Interviewer: The target is a bacterial rhodanese domain-containing protein: MKLGYTDVYCFRGGIPEWRSFSYPMVVNEASMKMRIKKLKPKKLAKLMKKTDIFVVDVRPKDFKRDSSFIIGSIHCPLLDLTERYHEFPKDKQIVLTDWAMRQSPLAAKYLINEGYPVIGVLKGGIERWKHDNLPVENR

The starting nanobody, numbered sequentially, is: QVQLVESGGGLVQPGRSLRLSCAASGYEVEYLVMAWYRQAPGKQRELVASIYTGGNTKYADSVKGRFTISRDNGKNTVYLQMNSLKPEDTAVYYCNVNQTRYWGQGTQVTVSS

Structure prediction before any mutation:
Amino acid sequence: MKLGYTDVYCFRGGIPEWRSFSYPMVVNEASMKMRIKKLKPKKLAKLMKKTDIFVVDVRPKDFKRDSSFIIGSIHCPLLDLTERYHEFPKDKQIVLTDWAMRQSPLAAKYLINEGYPVIGVLKGGIERWKHDNLPVENR
Amino acid sequence: QVQLVESGGGLVQPGRSLRLSCAASGYEVEYLVMAWYRQAPGKQRELVASIYTGGNTKYADSVKGRFTISRDNGKNTVYLQMNSLKPEDTAVYYCNVNQTRYWGQGTQVTVSS
């Protein structure tokens, strides 16, 4: 398993030694095996019409490839997640996204371990959401 | 609009079992984190068990090993199998999509000699 900003880091087992990593998140073997539902863009769009869903985009703050976001989503770069996650609602269903679903499953596992009601990640990320012509806003 | 109907409660002796059901309409339980809560008289509502969309489950320490949450997507129903019931399990049990948003009437479970 790769952690965020480098291909070479993966946490295994117990308590994290996060001073030497870009990604100060705990990932144990049980969390590594946790299945995360991948929501197709059109399915997520339908769920958002019926349910109050809190969408978190974990792309880096300096992500230059694309400045569009799902309408109503919040931007919480993965680096900030361990500091900011306590601000997220525990009474709303949560979906994580990024550009192409490389980092969002890690964020989802982290939040599930912290007791948040994460329903899944956006399959294919913002890239696929836009390819399916679903609404975005520029920021 | 979500409708959640809890059933299966009753009066039972300590050590007995009950299975609670939560029939959902308006939402697909397959795609949501579903949970059971309970509230004893004079106490705050507490989380008992959760089931995540990927099948992962979580339990309050007081019920681990005795209670099992499960889901039947075909029936759009969530269950709580409660074994080895104790008097301290006496409460109204609620199923919920979100912790505070969609509460049903609940189902009473009373464990008494």
């Amino acid at each position: 398993m790769k952690l965020g900003y480098t291909d070479v880091y993966c946490f295994r087992g117990g308590i994290p030694e996060w001073r030497s990593f870009s990604y100060p998140m705990v990932v144990n073997e049980a969390s590594m095996k946790m299945r995360i539902k991948k929501l197709k863009p059109k399915k997520l769009a339908k769920l958002m019409k019926k349910t109050d869903i809190f969408v978190v985009d974990v792309r880096p703050k300096d992500f230059k490839r694309d400045s569009s976001f799902i309408i109503g989503s919040i931007h919480c770069p993965l680096l900030d997640l361990t500091e900011r996650y306590h601000e997220f609602p525990k009474d709303k269903q949560i979906v994580l996204t990024d550009w192409a679903m490389r980092q969002s499953p890690l964020a989802a596992k982290y939040l599930i371990n912290e007791g948040y009601p994460v329903i899944g990640v956006l399959k294919g990320g913002i890239e696929r959401w836009k390819h399916d012509n679903l609404p975005v806003e520029n920021r | 609009q979500v409708q959640l109907v809890e059933s299966g409660g009753g009066l039972v002796q300590p050590g007995r079992s009950l299975r609670l059901s939560c029939a959902a309409s308006g939402y697909e339980v397959e795609y949501l984190v579903m949970a059971w809560y309970r509230q004893a008289p004079g106490k705050q509502r507490e989380l008992v068990a959760s089931i995540y969309t990927g099948g992962n489950t979580k339990y309050a320490d007081s019920v681990k090993g005795r209670f099992t949450i499960s889901r039947d997507n075909g029936k759009n129903t969530v269950y709580l199998q409660m074994n080895s019931l104790k008097p301290e399990d006496t409460a109204v049990y609620y199923c919920n999509v979100n912790q505070t948003r969609y509460w049903g009437q609940g189902t009473q479970v009373t464990v008494s000699s």

Designer: Every structure and outcome here comes from computed predictions, not from measurements.

Interviewer: In the nanobody, would Tyr52 to Phe with Lys58 to Gln tighten or loosen the grip on the target?

Designer: Loosen it sharply, by prediction. In CDR2, Tyr52 lies against the target's Ile112, Tyr116 and Pro117 and hydrogen-bonds to the Tyr116 backbone, while Lys58 bonds to the Ile112 backbone. Phe lacks the hydroxyl and Gln has less reach, so either bond could suffer. The mutant finds no reliable pose.

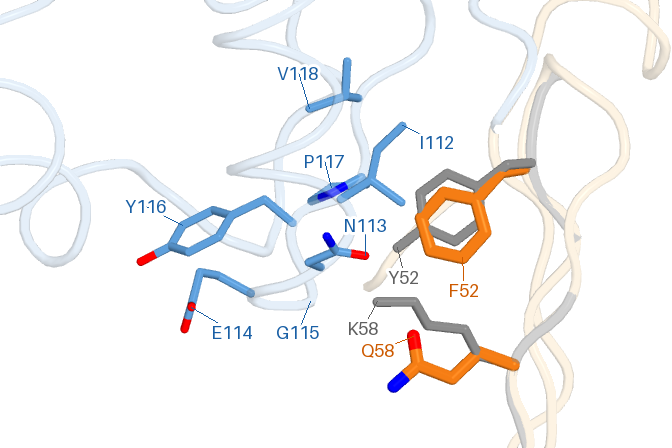
Tyr52 to Phe and Lys58 to Gln, overlaid on the earlier pose near target Ile112, Tyr116 and Pro117, with old side chains gray, new ones orange and target residues blue. These views use one predicted model apiece and draw its polar contacts as dashes; the text counts only contacts that most of the models share.

Interviewer: Choose a label for Glu30 to Pro with Tyr31 to Lys: beneficial, detrimental or neutral.

Designer: Strongly detrimental, in the prediction. In CDR1, Glu30 forms a salt bridge with target Lys37, and Tyr31 rests against target Lys37, Leu39, Lys43 and Leu47. The mutant has no dependable placement, plausibly because it trades an acid and a ring for a positive charge among lysines.

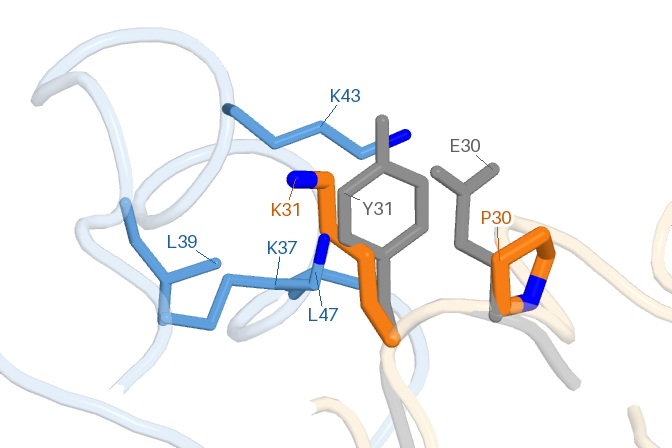
Glu30 to Pro and Tyr31 to Lys, overlaid near target Lys37, Leu39, Lys43 and Leu47.

Interviewer: What does Tyr27 to Phe with Thr100 to Ser do to the interaction?

Designer: It is predicted to weaken it greatly. Tyr27 in CDR1 leans on target Lys50 and hydrogen-bonds to its backbone, whereas Thr100 in CDR3 only grazes target Asp91. No convincing complex emerges. The missing tyrosine hydroxyl is a suspect, though Ser100 may contribute.

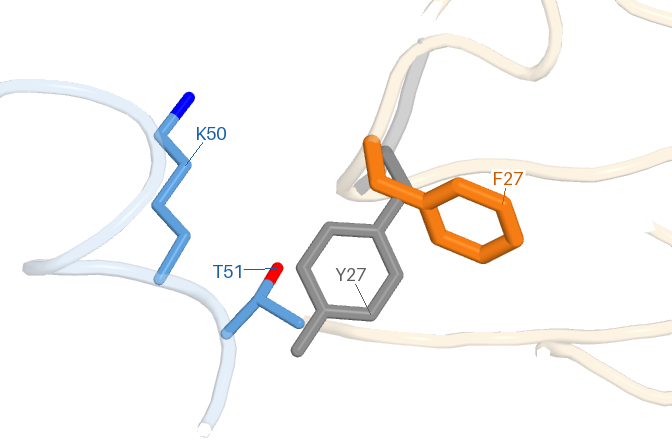
Tyr27 to Phe, overlaid beside target Lys50 and Thr51.

Interviewer: Claim: Tyr27 to His with Asn56 to Leu makes a better binder than the start. Agree or disagree?

Designer: Agree, it is predicted to bind better. His27 keeps both interactions with target Lys50 and adds packing and a hydrogen bond with target Thr51, so a ring with polar atoms seems to suit this spot. Leu56 in CDR2, like Asn, only brushes target Met34 and Ile112. Some packing shifts elsewhere, and neither substitution is tested alone. Both enter the working design.

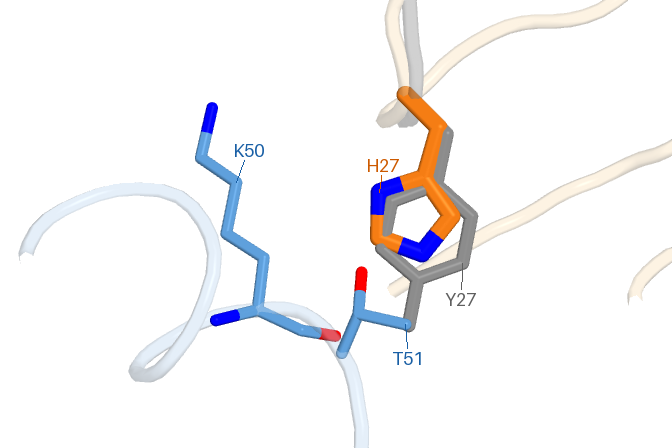
Tyr27 to His beside target Lys50 and Thr51.

Interviewer: Would Gln99 to Lys with Arg101 to Gln tighten or loosen the grip?

Designer: Loosen it considerably, the prediction says. In the working design's CDR3, Gln99 just skims target Lys90 and Asp91, and Arg101 has no consistent partner. The mutant cannot be placed with confidence, and such faint contacts don't explain why.

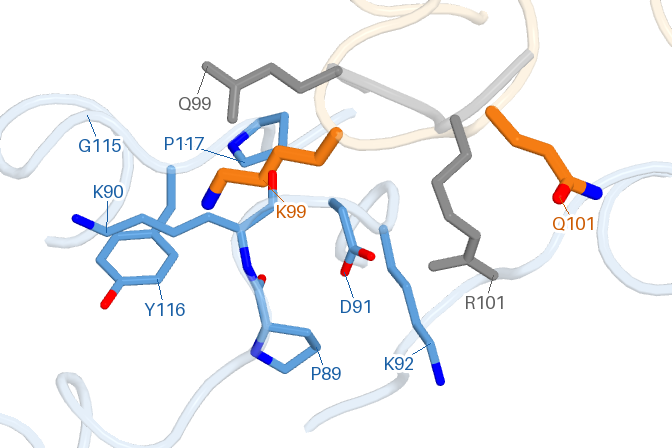
Gln99 to Lys and Arg101 to Gln, overlaid near target Lys90, Asp91 and Lys92.

Interviewer: Is Asn98 to Trp with Arg101 to Gln beneficial, detrimental or neutral?

Designer: Beneficial, as modelled. Asn98 hardly reaches the target, but Trp98 lays its broad ring against target Gly115 and Pro117, and its backbone bonds to target Gln93. Gln101 hydrogen-bonds to target Asp52. Gln99 also gains a backbone bond to target Lys92 and packing on Pro117, while Val33 replaces Leu32 and Val97 against target Gln93. CDR3 seems better seated, and both substitutions join the working design.

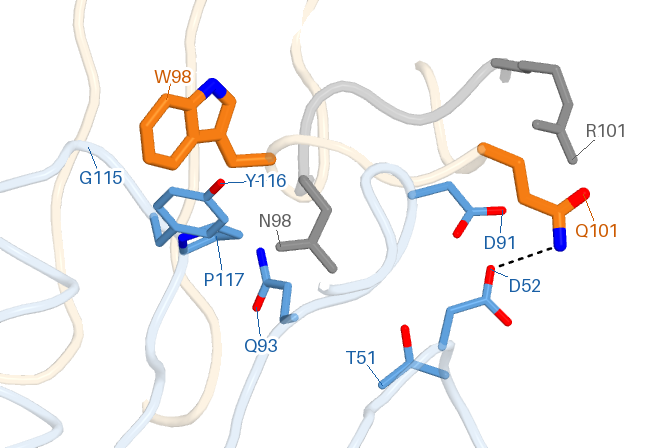
Asn98 to Trp and Arg101 to Gln near target Asp52, Gln93, Gly115 and Pro117.

Interviewer: Say what Val33 to Phe with Gly54 to Asp does to the interaction.

Designer: It loosens the predicted interaction substantially. Val33 in CDR1 nestles among target Gln93, Pro117 and Ile119, its backbone bonded to Gln93. Gly54 in CDR2 grazes target Arg35. The pose becomes uncertain: Phe may be too bulky, or the loop may need glycine's flexibility.

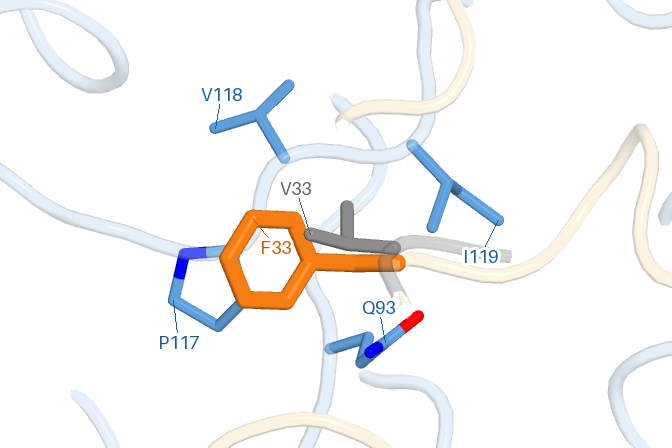
Val33 to Phe, overlaid near target Gln93, Pro117 and Ile119.

Interviewer: Claim: Gly26 to Asn, Thr53 to Ile and Trp98 to Gln together beat the working design. Agree?

Designer: Disagree; predicted binding is far worse, with no trustworthy pose. Thr53 in CDR2 sits against target Lys37 and Ile119 and hydrogen-bonds to the Ile119 backbone, which an Ile side chain cannot do. Gln98 gives up the ring covering target Gly115 and Pro117. Either could matter, as could Gly26, though it only brushes target Lys50.

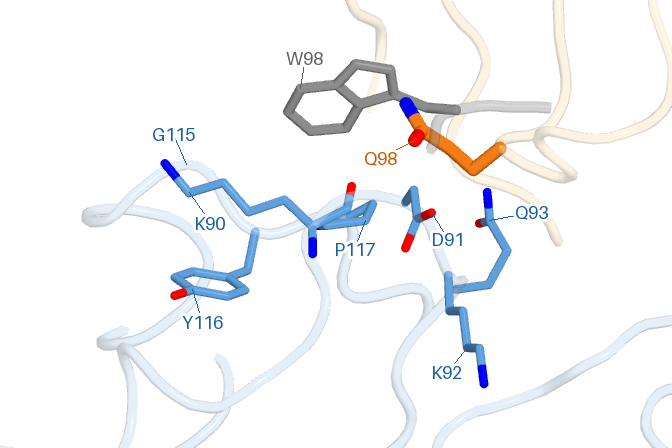
Trp98 to Gln near target Gln93, Gly115 and Pro117.

Interviewer: Does Glu30 to Gln with Thr100 to Gln tighten or loosen the grip?

Designer: It is expected to loosen it a great deal, and the model settles on no clear pose. Gln30 keeps roughly the shape of Glu but loses the charge that pairs with target Lys37, a plausible cost. Thr100 lightly touches target Asp52 and the Asp91 to Gln93 stretch, where a longer side chain might also interfere.

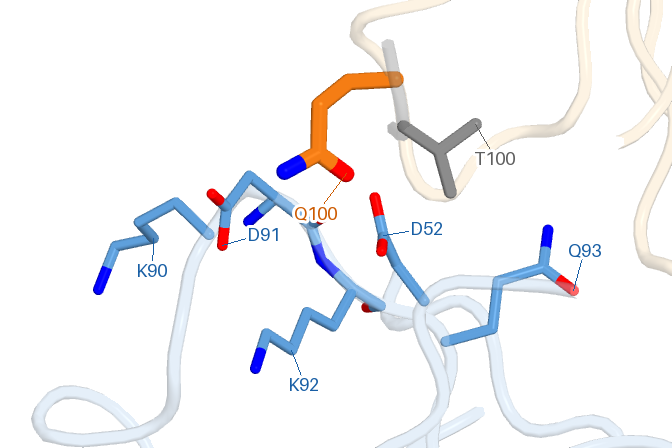
Thr100 to Gln, overlaid near target Asp52, Asp91, Lys92 and Gln93.

Interviewer: Label Val33 to Asn with Thr100 to Ile: beneficial, detrimental or neutral?

Designer: Very detrimental, by prediction, without a credible docking. Asn is close to Val in size but puts a polar amide against the nonpolar Pro117 and Ile119 of the target. Position 33 may need to be both compact and hydrophobic, although Ile100 clouds that inference.

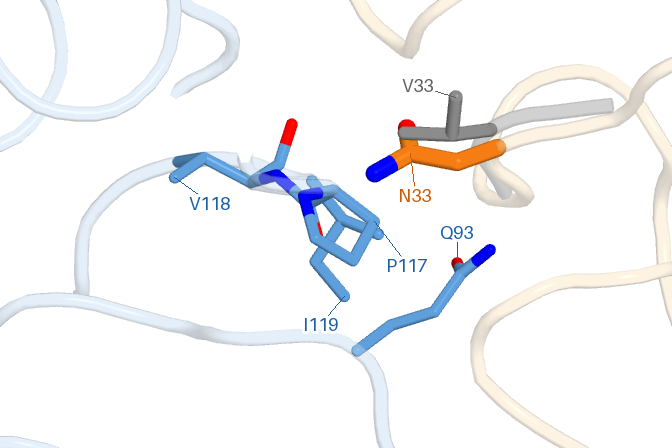
Val33 to Asn, overlaid near target Gln93, Pro117 and Ile119.

Interviewer: What does Tyr52 to Ser with Trp98 to Phe do to the interaction?

Designer: It weakens the modelled interaction severely. Ser52 makes no lasting contact, forfeiting the tyrosine's packing and its bond to the target's Tyr116 backbone. Phe98 still bonds to target Gln93 and meets Pro117, but no longer covers Gly115. Gln101 also loses target Asp52. Both new side chains are probably too small to span this surface.

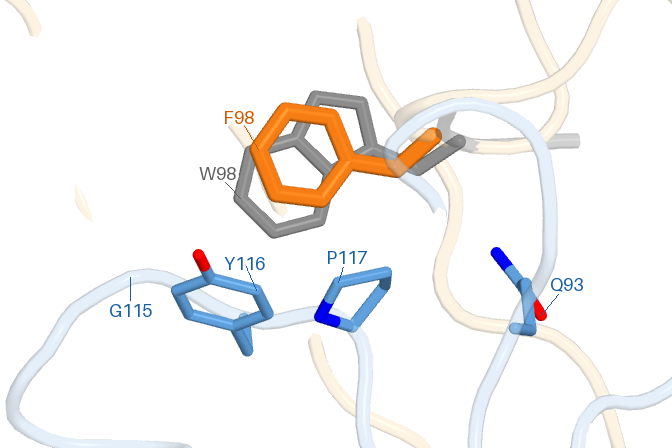
Trp98 to Phe near target Gln93, Gly115 and Pro117.

Interviewer: Claim: Tyr52 to Leu with Gly54 to Gln improves on the working design. Agree or disagree?

Designer: Disagree; it is predicted to bind much worse. Leu stays hydrophobic, which could suit target Ile112 and Pro117, but it has neither a flat ring nor a hydroxyl for the target's Tyr116 backbone. Gln54 also adds bulk beside target Arg35. With no firm pose, their effects can't be separated.

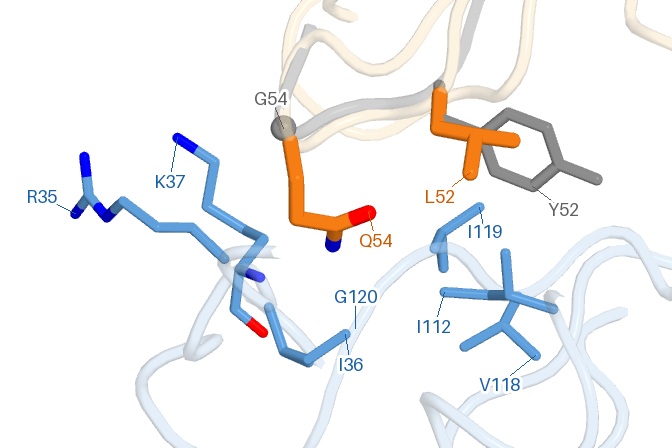
Tyr52 to Leu and Gly54 to Gln near target Arg35, Ile112 and Ile119.

Interviewer: Would Glu28 to Asp with Tyr52 to Arg tighten or loosen the grip?

Designer: Loosen it markedly, in the prediction, leaving the placement unresolved. Glu28 in CDR1 forms a salt bridge with target Lys43, and Asp keeps the charge but may fall short. Arg52 can donate hydrogen bonds, yet brings a flexible, charged group to a largely nonpolar patch.

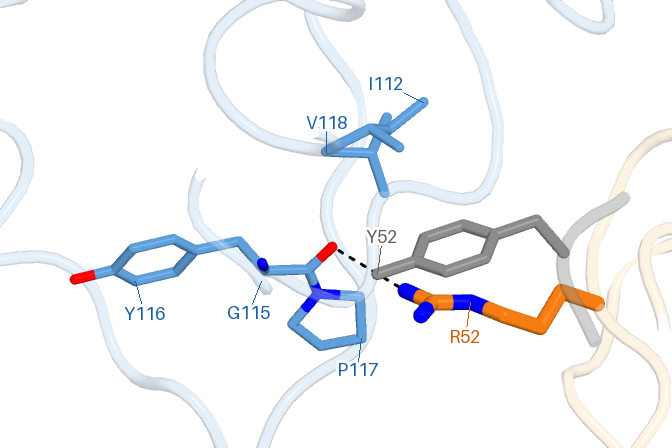
Tyr52 to Arg near target Ile112, Tyr116 and Pro117.

Interviewer: Choose a label for Thr57 to Arg, Lys58 to Arg and Gln99 to Lys together: beneficial, detrimental or neutral.

Designer: Beneficial, by prediction. Arg58 hydrogen-bonds to target Asn113, where Lys bonded to the Ile112 backbone. Position 57 has no regular contact before or after. Lys99 stays against target Pro117 but drops the backbone bond to Lys92. His27's packing on target Thr51, Val33's on Ile119 and Gln101's bond to Asp52 also go, so the contacts don't readily explain the gain. All three enter the working design. Lys99 and Gln101 fared badly together earlier, so their surroundings evidently matter.

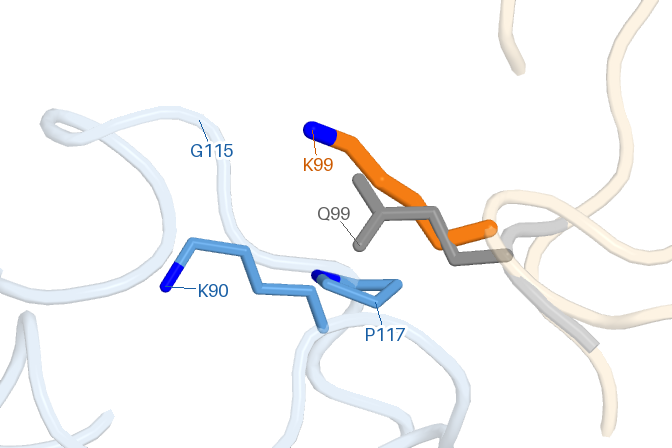
Gln99 to Lys near target Lys90, Gly115 and Pro117.

Interviewer: Say what Gly26 to Thr, Val33 to His and Tyr52 to Lys do to the interaction.

Designer: They are expected to loosen it drastically, and no pose is convincing. Val33 and Tyr52 both rest on target Pro117, so a polar ring and a charged chain probably spoil the same nonpolar contact. Thr26 adds a side chain at the fringe, near target Lys50, with unknown effect.

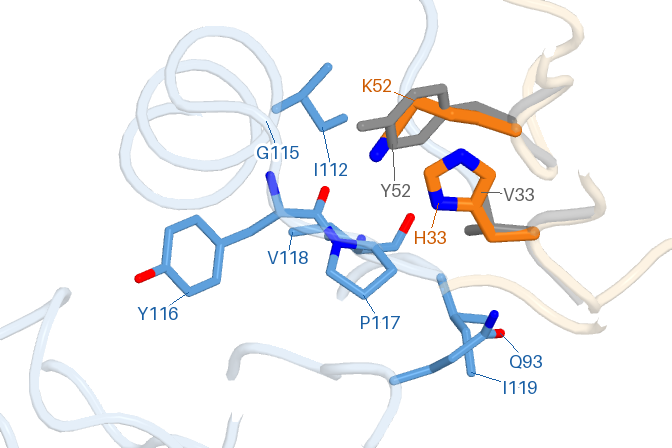
Val33 to His and Tyr52 to Lys, overlaid near target Gln93, Ile112 and Pro117.

Interviewer: Claim: Thr53 to Asn with Lys99 to Glu binds better than the working design. Agree or disagree?

Designer: Disagree; the prediction is far worse, with no assured pose. Asn can hydrogen-bond, but may not reproduce threonine's combination of packing and a bond to the target's Ile119 backbone. Glu99 reverses a charge beside target Pro117, though Lys99 has no salt bridge to lose.

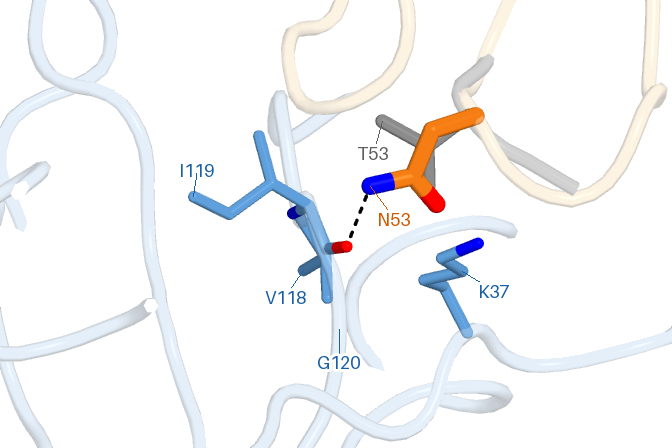
Thr53 to Asn near target Lys37 and Ile119.

Interviewer: Which design comes out best overall?

Designer: The one carrying His27, Leu56, Arg57, Arg58, Trp98, Lys99 and Gln101. It has a confidently modelled interface and is predicted to bind far better than the start: QVQLVESGGGLVQPGRSLRLSCAASGHEVEYLVMAWYRQAPGKQRELVASIYTGGLRRYADSVKGRFTISRDNGKNTVYLQMNSLKPEDTAVYYCNVWKTQYWGQGTQVTVSS

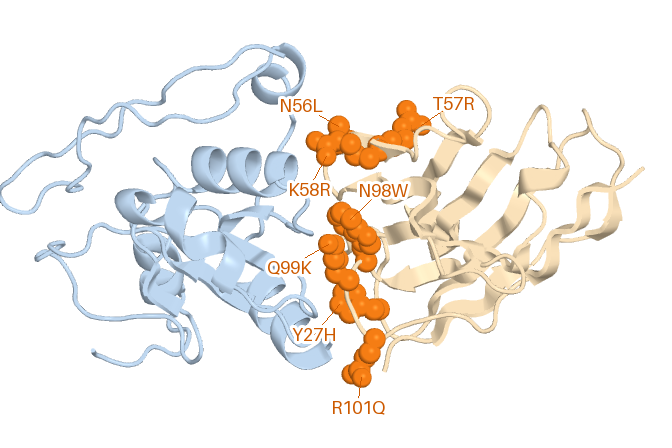
The final complex, with the target pale blue, the nanobody pale orange and side chains that differ from the start as orange spheres.

Interviewer: What does this target want from a binder?

Designer: The predictions favor covering the target's patch around Pro117 with a compact, hydrophobic Val33, a broad Trp98 and Tyr52, whose ring comes with a hydroxyl. Thr53 supplies packing and a hydrogen bond at target Ile119, while the backbones at 33 and 98 hold target Gln93. The target's Lys43 and Lys37 are matched by glutamates at 28 and 30, with Tyr31 packed alongside. At the edges, the favored design has His27 bonding to target Thr51, Arg58 to Asn113, and Leu56 against Met34.

The predictions discourage replacing Tyr52, shrinking Trp98, making position 33 bulky or polar, swapping out Thr53, and removing the charge at 30. Every mutant changes several residues at once, so these preferences remain inferences from combinations.